# Reading a Binder Interface on Abhydrolase Domain-Containing Protein 4

The target is abhydrolase domain-containing protein 4 from Aphididae, possibly a single domain of it. The binder covers a surface built from several pieces. One is a helix carrying Tyr158, Thr161, Ala162 and Ile165. Beside it runs the strand from His173 to Ala177, which offers both greasy side chains and backbone groups for pairing. Acidic Glu126 and Glu129 lie toward one side, while Lys97, Ile98, Arg102 and Arg103 lie toward another. The binder is a 65-residue miniprotein with three helices and a short strand.

Structures and outcomes alike are computed: each reported effect rests on how a structure prediction model judges the interface, and nothing here is measured.

Each trial starts from the incumbent, the best design so far, and a design predicted to be better replaces it.

Target sequence: MTQVNDLEASSVYRGCLFWSWFSWSSMSWKFLQEAERKLLSYVQSPYRTRYVNLGPVVEQEDKIWTLEVNNEKHETPIVLLHGFGAGIGLWCMNVDKISNNRRPVYAMDLLGFGRSSRPKFSTDPEQIEQQYVNAIEKWRSEIKLDKFILLGHSFGGYLATAYSIHHPERVHHLILADPWGFPEENKNIKSKIPWWAKGIFYAFKSLNPLWPVRFVGPYGNFF

Starting binder, the first incumbent: MKKKVREIIEKAYRIASEKNKKNKSKNFIEYYLAALSKLLQDEGLKPTFVFNGDSLDKLKKVLDS

Structure prediction before any mutation:
């Protein structure tokens, strides 16, 4: 039973990553919607999904697909930022436990991923980072969150850190889950430096870790 | 609005590299996370790290604290 669930979740995650590189929109869109529907069926708490309209951030009408779980609960909300190639579906098996029926849980599809807008990002890595920070802040404002716990997985951890540095008054606690690192895993067994730490360091020395997202923009037919 | 994330990551890496040379009783990732946590705390943040394989209890403790 657990084996089937683990394999199924892994397959959906790989499917989301696949769709990020795939440019055939109608088939990719249907697959994404059906995968999301299946994952949402695991959510037991009251929830809703909706677009949050940001207005102009990168382009004229940027929208963020949002999952809201137990949003009438009163403990400090938590905001979940997914990693590269994922979406709100990443959390569906866990949101009930994270909420614990006491805390609102909010998750978004980051710009360029899932069902959110897929704008043509800047080519300047520093500008891309600022565009993400601005998008998260506009999203926060539109859903009227004041202060929250911010959790970022992998690539989302980098963005969560960037947002927290620019808006520390909004972030009660910063949780970094498997922070940004690329799977160069077994090739560095002889090295004492973890593959994910090398990925982060290398990305900052030579390459902004956000540069891959600009390819998602030109291939915005993923929906 | 700065390159603070990159500078923080680079500084944490340098600190960890120095400590790794002096004391091999811990692996590099332990030094790196300790340095990163301190640097983020210096920015006024409250960071906590969670890894694959950590129990849900660890996350729950963070959320309840």
């Amino acid at each position: 039973m657990t084996q089937v669930n683990d394999l199924e979740a892994s397959s959906v995650y790989r499917g989301c990553l696949f769709w990020s590189w795939f440019s055939w929109s109608s088939m990719s869109w249907k697959f994404l919607q059906e995968a999301e529907r299946k994952l949402l069926s695991y959510v037991q708490s009251p929830y809703r999904t909706r677009y949050v309209n940001l207005g102009p951030v990168v382009e004229q009408e940027d929208k963020i697909w949002t999952l809201e779980v137990n949003n009438e609960k009163h403990e400090t909300p938590i905001v979940l930022l997914h990693g590269f190639g994922a979406g709100i579906g990443l959390w569906c098996m866990n949101v009930d436990k994270i909420s614990n029926n006491r805390r609102p849980v909010y998750a978004m599809d980051l710009l360029g991923f899932g069902r959110s807008s897929r704008p043509k990002f800047s080519t300047d890595p520093e500008q891309i980072e600022q565009q993400y920070v601005n998008a998260i802040e506009k999203w926060r404002s539109e859903i009227k969150l004041d202060k929250f716990i911010l959790l970022g997985h992998s690539f989302g951890g980098y963005l969560a850190t960037a947002y927290s540095i620019h808006h520390p008054e909004r972030v009660h606690h910063l949780i970094l889950a498997d922070p940004w690192g690329f799977p160069e895993e077994n090739k560095n067994i002889k090295s004492k430096i973890p593959w994910w730490a090398k990925g982060i360091f290398y990305a900052f020395k030579s390459l902004n870790p956000l540069w891959p997202v600009r390819f998602v923009g030109p291939y915005g037919n993923f929906f | 609005m700065k390159k603070k994330v990159r500078e923080i990551i680079e500084k944490a890496y340098r600190i960890a590299s120095e400590k790794n040379k002096k004391n091999k009783s811990k692996n590099f990732i332990e030094y790196y996370l300790a340095a990163l946590s301190k640097l983020l705390q210096d920015e006024g943040l409250k960071p906590t790290f969670v890894f694959n394989g950590d129990s849900l209890d660890k996350l729950k403790k963070v959320l309840d604290s």

## Trial 1

True or false: Asn27→Ser makes the binder a weaker binder of the target.

False; predicted binding barely shifts, and the incumbent stays. Residue 27 sits in a binder loop, and neither asparagine nor serine holds a steady contact with the target. Swapping one small polar side chain for another here probably matters little because the interface lies elsewhere. Leu45 of the binder does pick up a contact with the target's Pro168, without a clear benefit.

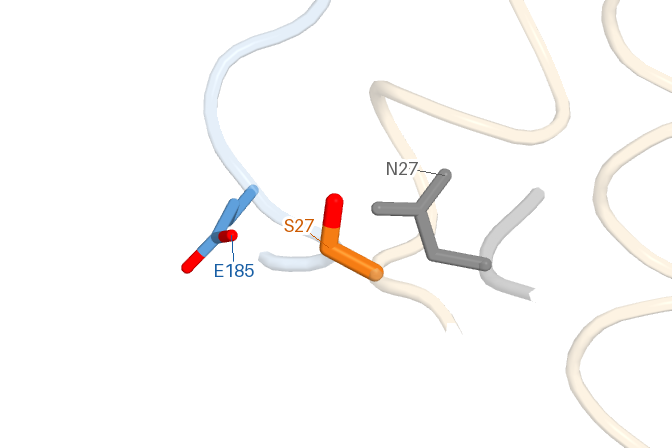
Asn27→Ser in close-up, with the old side chain gray, the new one orange and the target's Glu185 blue. Only one of the repeated predictions is pictured each time, with dashes for its possible hydrogen bonds; the description keeps to bonds found in a majority of the models.

## Trial 2

What does Leu56→Asn do to the binder's affinity for the target?

Nothing meaningful; predicted affinity holds steady, and the incumbent stays. Leu56, on the binder's third helix, lies against the target's Lys97, and asparagine keeps only a marginal contact there. The partner is a charged, flexible side chain, so a leucine probably gains little from it. Elsewhere, the salt bridge from the binder's Arg6 to Glu126 disappears, while Phe49 reaches Phe182 and Leu45 reaches Pro168.

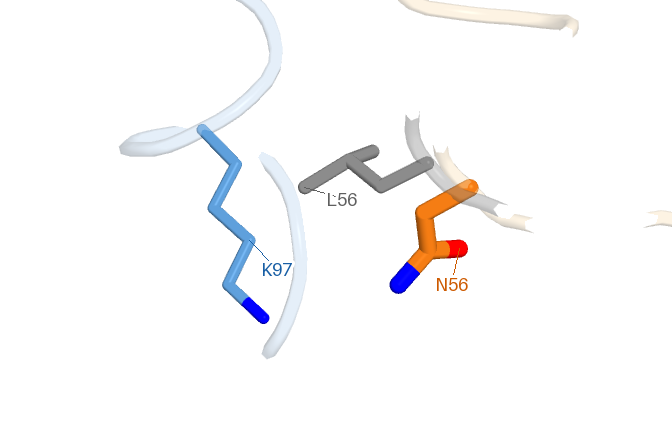
Leu56→Asn beside the target's Lys97.

## Trial 3

True or false: Asn52→Glu strengthens binding to the target.

False; binding is predicted to be essentially unchanged, so the incumbent stays. Asn52 opens the third helix, and its backbone hydrogen-bonds to the target's Asp178. With glutamate the binder shifts its pose and residue 52 ends up only loosely near Asp178. Two negative side chains have no reason to attract, which may contribute to the lost contact. The contacts do not show what makes up for it.

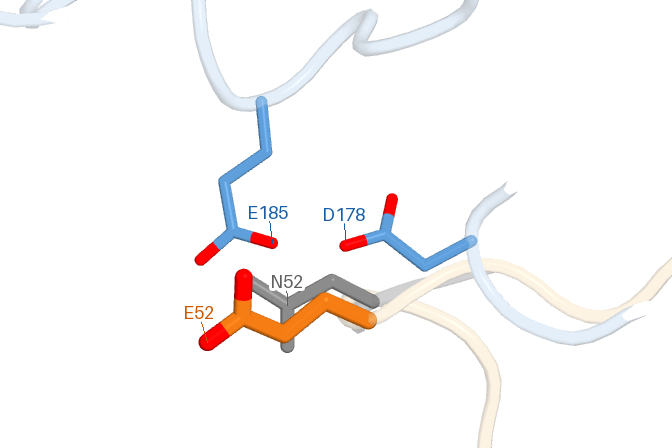
Asn52→Glu near the target's Asp178 and Glu185.

## Trial 4

Does the trio Asn27→Ser, Ile29→Met and Val50→Leu impair binding of this binder to the target?

No, it is predicted to improve binding, and this design becomes the incumbent. Residues 27 and 29 have no steady target contact before or after. Residue 50 is in the binder's strand, where its backbone pairs with Leu176 and Asp178. That pairing survives, and the longer leucine side chain now also rests against Ile175 and Ala177. Added greasy contact is a likely reason for the gain. Asn27→Ser does nothing notable alone in Trial 1, but Ile29→Met is never tested alone, so the credit to residue 50 is an inference.

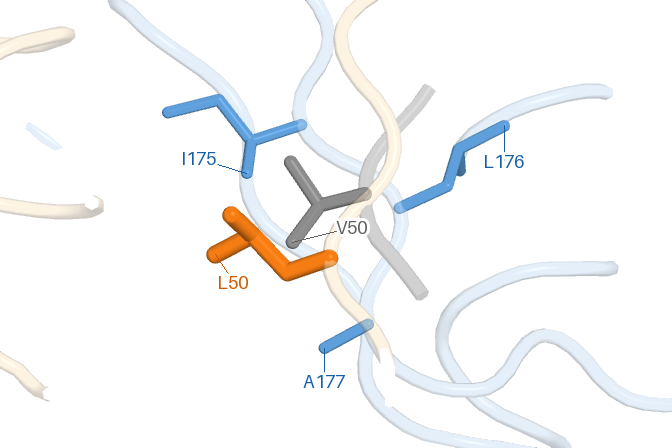
Val50→Leu against the target's Ile175, Leu176 and Ala177.

## Trial 5

True or false: the combination Lys4→Trp, Arg6→Val and Lys46→Gln makes the binder a weaker binder of the target.

True, it is predicted to become weaker, and the incumbent stays. On the first helix, Trp4 covers more of the target than Lys4 did, touching Glu126, Glu129, Gln130 and His166. Val6 gives up arginine's salt bridge with Glu126, though its backbone bonds to Tyr158. In the loop before the strand, Gln46 nearly loses Lys46's contacts with His173 and Leu174. Removing positive charge beside acidic residues may hurt, but the three mutations cannot be separated.

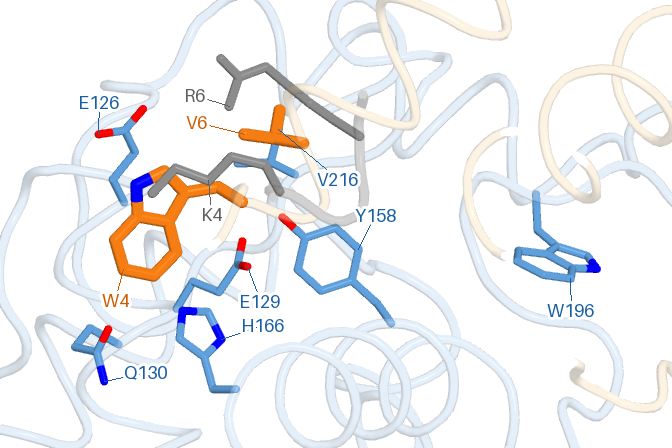
Lys4→Trp and Arg6→Val among the target's Glu126, Glu129, Gln130, Tyr158, His166, Trp196 and Val216.

## Trial 6

What does the combination Val5→Pro, Tyr32→Asn and Leu36→Phe do to the binder's affinity for the target?

Nothing meaningful is predicted, and the incumbent stays. Near the start of the first helix, Pro5 keeps Val5's contacts with Tyr158, Ala162 and Ile165, trading Thr161 for Glu129. On the second helix, Asn32 loses most of tyrosine's contact with Phe182 and Pro183, while Phe36 still meets Phe182 as leucine did. Proline is also nonpolar, which may be why site 5 keeps most of its contacts. Gains and losses among the three could still be cancelling out.

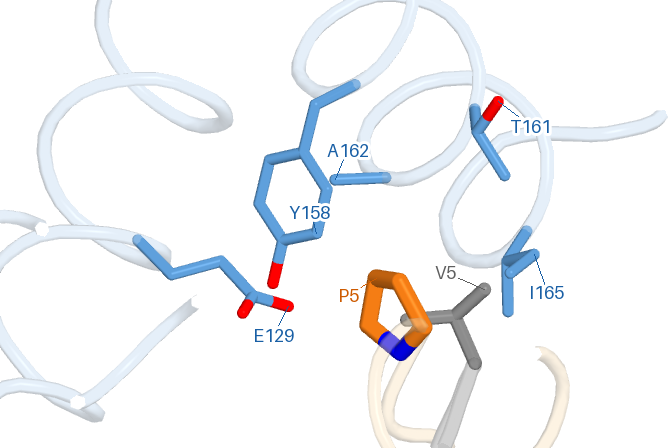
Val5→Pro beside the target's Glu129, Tyr158, Thr161, Ala162 and Ile165.

## Trial 7

True or false: the combination Arg6→Lys, Leu45→Phe and Phe51→Val strengthens binding to the target.

False; binding is predicted to get much weaker, and the incumbent stays. Lys6 keeps arginine's positive charge but not its salt bridge with Glu126. Phe45, in the loop before the strand, still lies against Ser164 and Pro168 and adds Ile165. Val51, just after the strand, is marginal, as Phe51 already was. The whole pose shifts, and Lys46 loses its backbone pairing with Leu174. The bulkier ring at 45 may force that shift, but the bundle does not prove it.

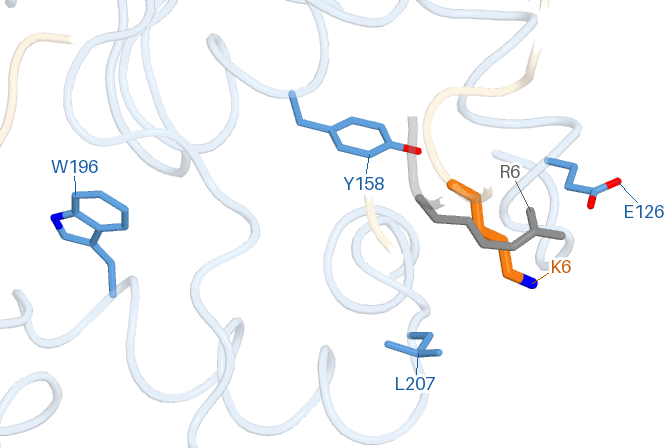
Arg6→Lys near the target's Glu126, Tyr158, Trp196 and Leu207.

## Trial 8

Does the combination Lys2→Gln, Leu56→Lys and Leu63→Pro impair binding of this binder to the target?

Yes, binding is predicted to be badly impaired, and the incumbent stays. The model can no longer place this binder reliably, so the new contacts cannot be read. Before the change, Lys2 touches His166, Leu56 touches Lys97, and Leu63, on the third helix, sits against Ile78, Ile98 and Ile149 while its backbone bonds to Arg103. Proline fits poorly within a helix, which makes residue 63 a reasonable suspect. Lys56 also brings a positive charge toward Lys97, and no trial separates the two.

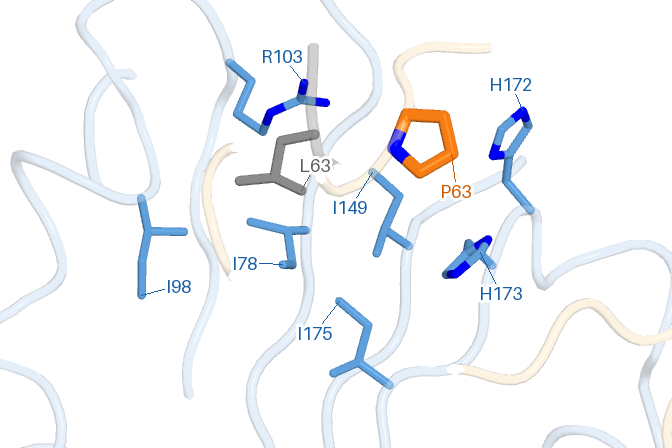
Leu63→Pro near the target's Ile78, Ile98, Arg103, Ile149, His172, His173 and Ile175.

## Trial 9

True or false: Leu50→Asn makes the binder a weaker binder of the target.

True, it is predicted to become far weaker, and the incumbent stays. This mutation stands alone, so the effect belongs to residue 50. The strand's backbone pairing with Leu176 and Asp178 persists, but the side chain's contacts with Ile175 and Ala177 vanish. A polar amide is a poor partner for those nonpolar residues, which likely explains the loss. Backbone pairing alone does not appear to be enough here.

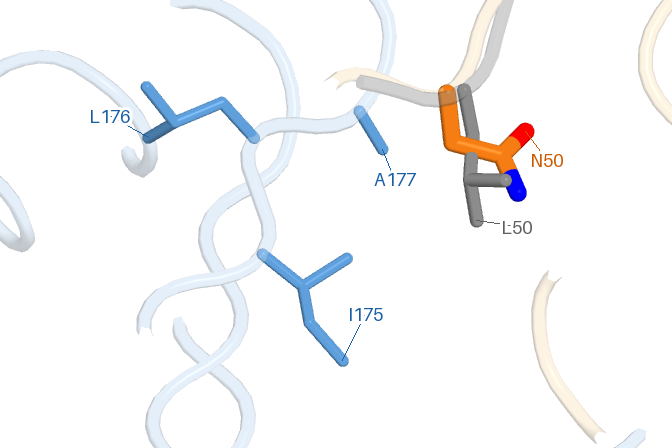
Leu50→Asn facing the target's Ile175, Leu176 and Ala177.

## Trial 10

What does the combination Leu36→Phe, Leu45→Tyr and Phe49→Gln do to the binder's affinity for the target?

It is predicted to lower it greatly, and the incumbent stays. Again the model gives no dependable placement, so only the old contacts can be discussed. Leu36 meets Phe182, Leu45 meets Ser164 and Pro168, and Phe49, in the strand, covers Leu176, Pro179 and Phe182. Replacing that aromatic ring with polar glutamine plausibly costs the most. Leu36→Phe also appears in Trial 6, where the design holds steady, but Leu45→Tyr remains a possible culprit.

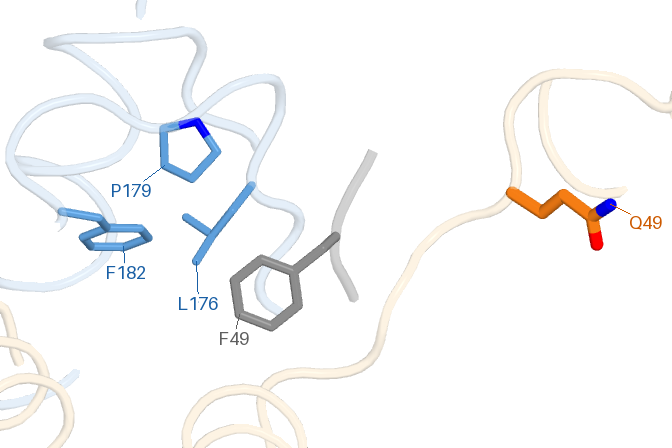
Phe49→Gln, with the variant laid onto the earlier design's pose, near the target's Leu176, Pro179 and Phe182.

## Trial 11

True or false: the combination Tyr32→Leu, Leu40→Met and Phe51→Leu strengthens binding to the target.

False; binding is predicted to get weaker, and the incumbent stays. Leu32 loses tyrosine's contacts with Phe182 and Pro183. Met40, also on the second helix, settles more firmly against Thr161 and Leu176 than leucine did, and Leu51 stays marginal. Contacts also drop away at Ile8, Tyr13 and Leu45. The losses outnumber the gain at 40, but the contacts do not reveal which mutation is responsible.

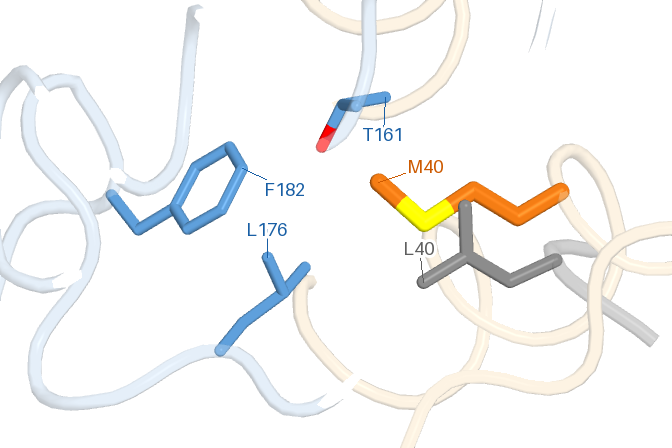
Leu40→Met by the target's Thr161, Leu176 and Phe182.

## Trial 12

Does the combination Lys3→Thr, Arg14→Gln and Asn20→Tyr impair binding of this binder to the target?

No, it is predicted to improve binding, and this design becomes the incumbent. Lys3, just ahead of the first helix, is only loosely near Ile165 and His166. Thr3 instead lies against Glu126 and Glu129 and hydrogen-bonds to Glu129. A small hydroxyl side chain suits a polar, acidic partner, which may explain part of the gain. Residues 14 and 20 touch nothing steadily before or after. Arg6 also moves, its side chain now bonding to the backbone of Ser206, so the credit stays shared.

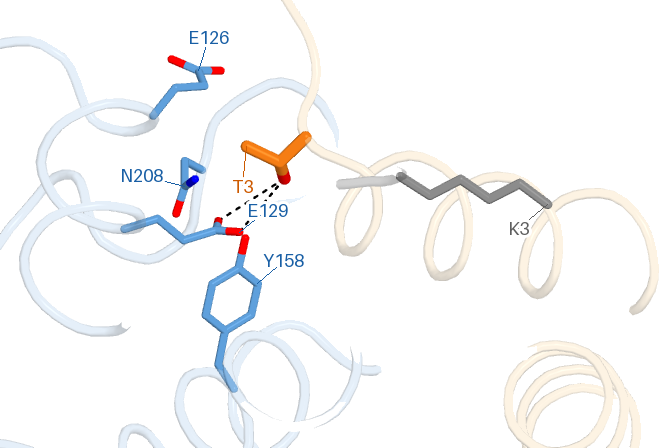
Lys3→Thr, with the old binder laid onto the new pose, near the target's Glu126, Glu129, Tyr158 and Asn208.

## Trial 13

True or false: Leu50→Tyr makes the binder a weaker binder of the target.

False; predicted binding barely shifts, and the incumbent stays. Tyr50 keeps the backbone pairing with Leu176 and Asp178 and still lies against Ala177, though it gives up Ile175. Unlike the asparagine of Trial 9, tyrosine offers a large, mostly nonpolar ring, which probably preserves enough of the contact.

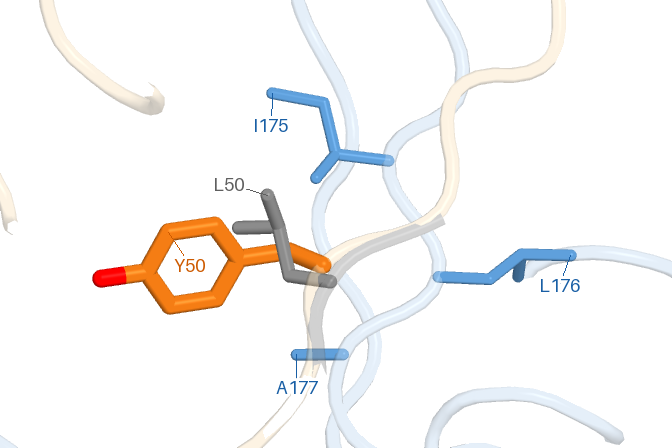
Leu50→Tyr against the target's Ile175, Leu176 and Ala177.

## Trial 14

What does Thr3→Ser do to the binder's affinity for the target?

Nothing meaningful; predicted affinity holds steady, and the incumbent stays. Ser3 keeps the hydrogen bond to Glu129 and adds one to Tyr158, while its backbone bonds to Glu126. Arg6 trades its bond to Ser206 for a salt bridge with Glu126. Serine and threonine share a hydroxyl group, the likely reason they are interchangeable here.

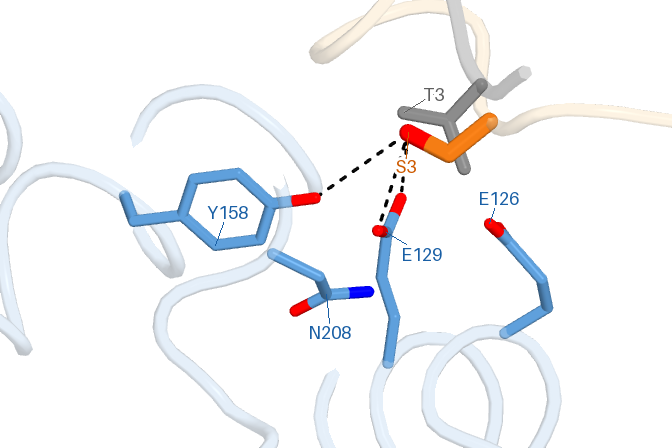
Thr3→Ser near the target's Glu126, Glu129, Tyr158 and Asn208.

## Trial 15

True or false: the combination Lys46→His, Phe49→Asn and Leu50→Phe strengthens binding to the target.

False; binding is predicted to get much weaker, and the incumbent stays. Phe50 keeps every contact leucine had: Ile175, Ala177 and the backbone pairing. The damage shows next door. His46 nearly loses its hold on His173 and Leu174, and Asn49 gives up Pro179 and most of Leu176 as the pose shifts. A small polar side chain replacing an aromatic one at 49 is a likely cause, though His46 may share it.

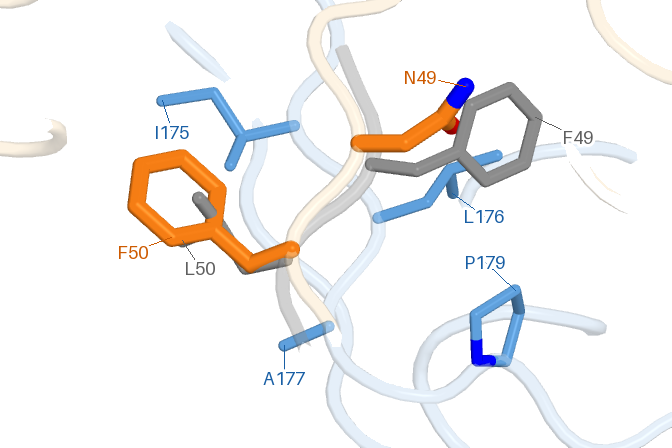
Phe49→Asn and Leu50→Phe along the target's Ile175, Leu176, Ala177 and Pro179.

## Trial 16

Does the combination Ile9→Tyr, Val62→Gln and Leu63→Met impair binding of this binder to the target?

Yes, binding is predicted to be impaired, and the incumbent stays. On the first helix, Tyr9 keeps Tyr158 and adds Thr161. On the third, Met63 keeps Ile98 and Ile149 and adds Ile78, but loses the backbone bond to Arg103. Gln62 gives up Ile175 and nearly all of His173. Placing a polar side chain where valine met isoleucine may be the main cost, but the mutations are not separated.

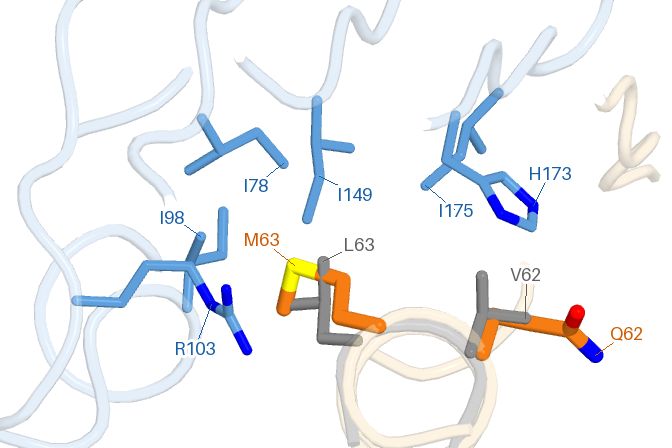
Val62→Gln and Leu63→Met near the target's Ile78, Ile98, Arg103, Ile149, His173 and Ile175.

## Trial 17

True or false: Val5→Thr makes the binder a weaker binder of the target.

False, it is predicted to become a stronger binder, and this design becomes the incumbent. The mutation stands alone, so the gain follows from residue 5. Thr5 keeps Val5's contacts with Tyr158, Ala162 and Ile165, loses Thr161, and gains a hydrogen bond to Glu129. Threonine is close to valine in size but carries a hydroxyl, which probably lets it serve both the greasy and the acidic neighbors. Ile8, Leu40 and Leu45 also come to rest against Ile165, while Arg6 loses its contacts with Ser206 and Leu207.

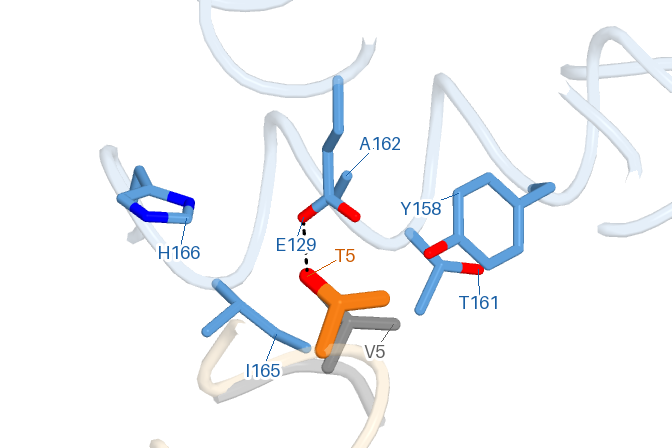
Val5→Thr among the target's Glu129, Tyr158, Thr161, Ala162, Ile165 and His166.

## Trial 18

What does Lys60→Gln do to the binder's affinity for the target?

Nothing meaningful; predicted affinity holds steady, and the incumbent stays. Lys60, on the third helix, is only loosely near Asn100. Gln60 is loosely near Lys97, Ile98, Asn100 and Arg102, without a firm contact to any. Removing a positive charge close to Lys97 and Arg102 might have helped, but with such slight contacts it appears to count for little.

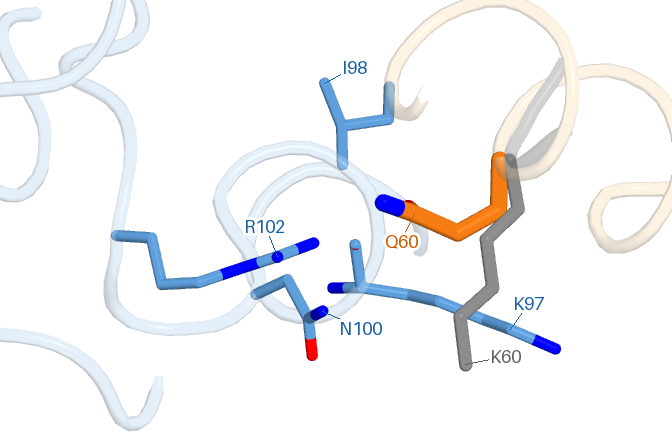
Lys60→Gln near the target's Lys97, Ile98, Asn100 and Arg102.

## The Design That Remains

The overall best is the design from Trial 17, predicted to bind far more strongly than the starting binder. It carries Lys3→Thr, Val5→Thr, Arg14→Gln, Asn20→Tyr, Asn27→Ser, Ile29→Met and Val50→Leu.

Final binder: MKTKTREIIEKAYQIASEKYKKNKSKSFMEYYLAALSKLLQDEGLKPTFLFNGDSLDKLKKVLDS

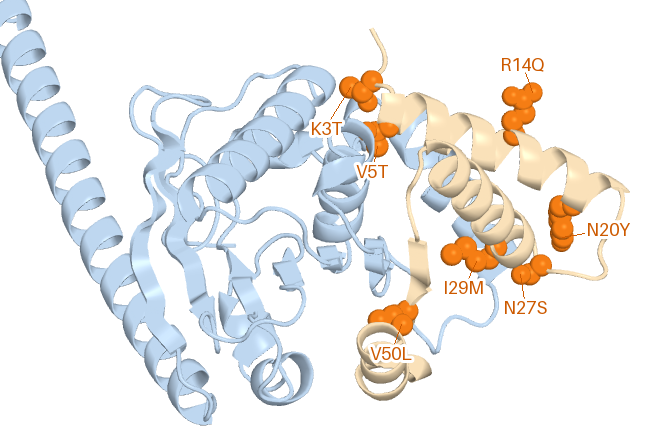
The whole final complex, with the target pale blue, the binder pale orange and the side chains that differ from the start shown as orange spheres.

## What This Target Wants from a Binder

The predictions favor a binder whose strand pairs with the target's His173–Asp178 stretch and also covers it with nonpolar side chains. Position 50 is the clearest case: leucine and tyrosine serve about equally well, while asparagine fails badly even with the backbone pairing intact. Position 49 appears to want phenylalanine, since both designs with a polar replacement fall far behind, though each carries other mutations. Lys46 also looks worth keeping, with the same reservation, as does Leu45, whose aromatic replacements appear only in much weaker designs.

Near Glu126 and Glu129, the predictions favor small hydroxyl side chains. Threonine at position 5 is the best-supported choice, because it improves on valine by itself. At position 3, threonine and serine are equivalent, and the gain over lysine comes in a bundle.

On the third helix, Val62 and Leu63 face isoleucines at 98, 149 and 175. Nonpolar side chains suit them, and proline at 63 or glutamine at 62 looks risky, though neither is tested alone. Positions 27, 52 and 60 tolerate the single mutations tried, and position 56 accepts asparagine, so they offer room for change rather than obvious gains.

What to avoid, then, is a polar side chain facing the target's nonpolar strand, and several simultaneous mutations around positions 45 to 51, where the predicted pose is easily disturbed.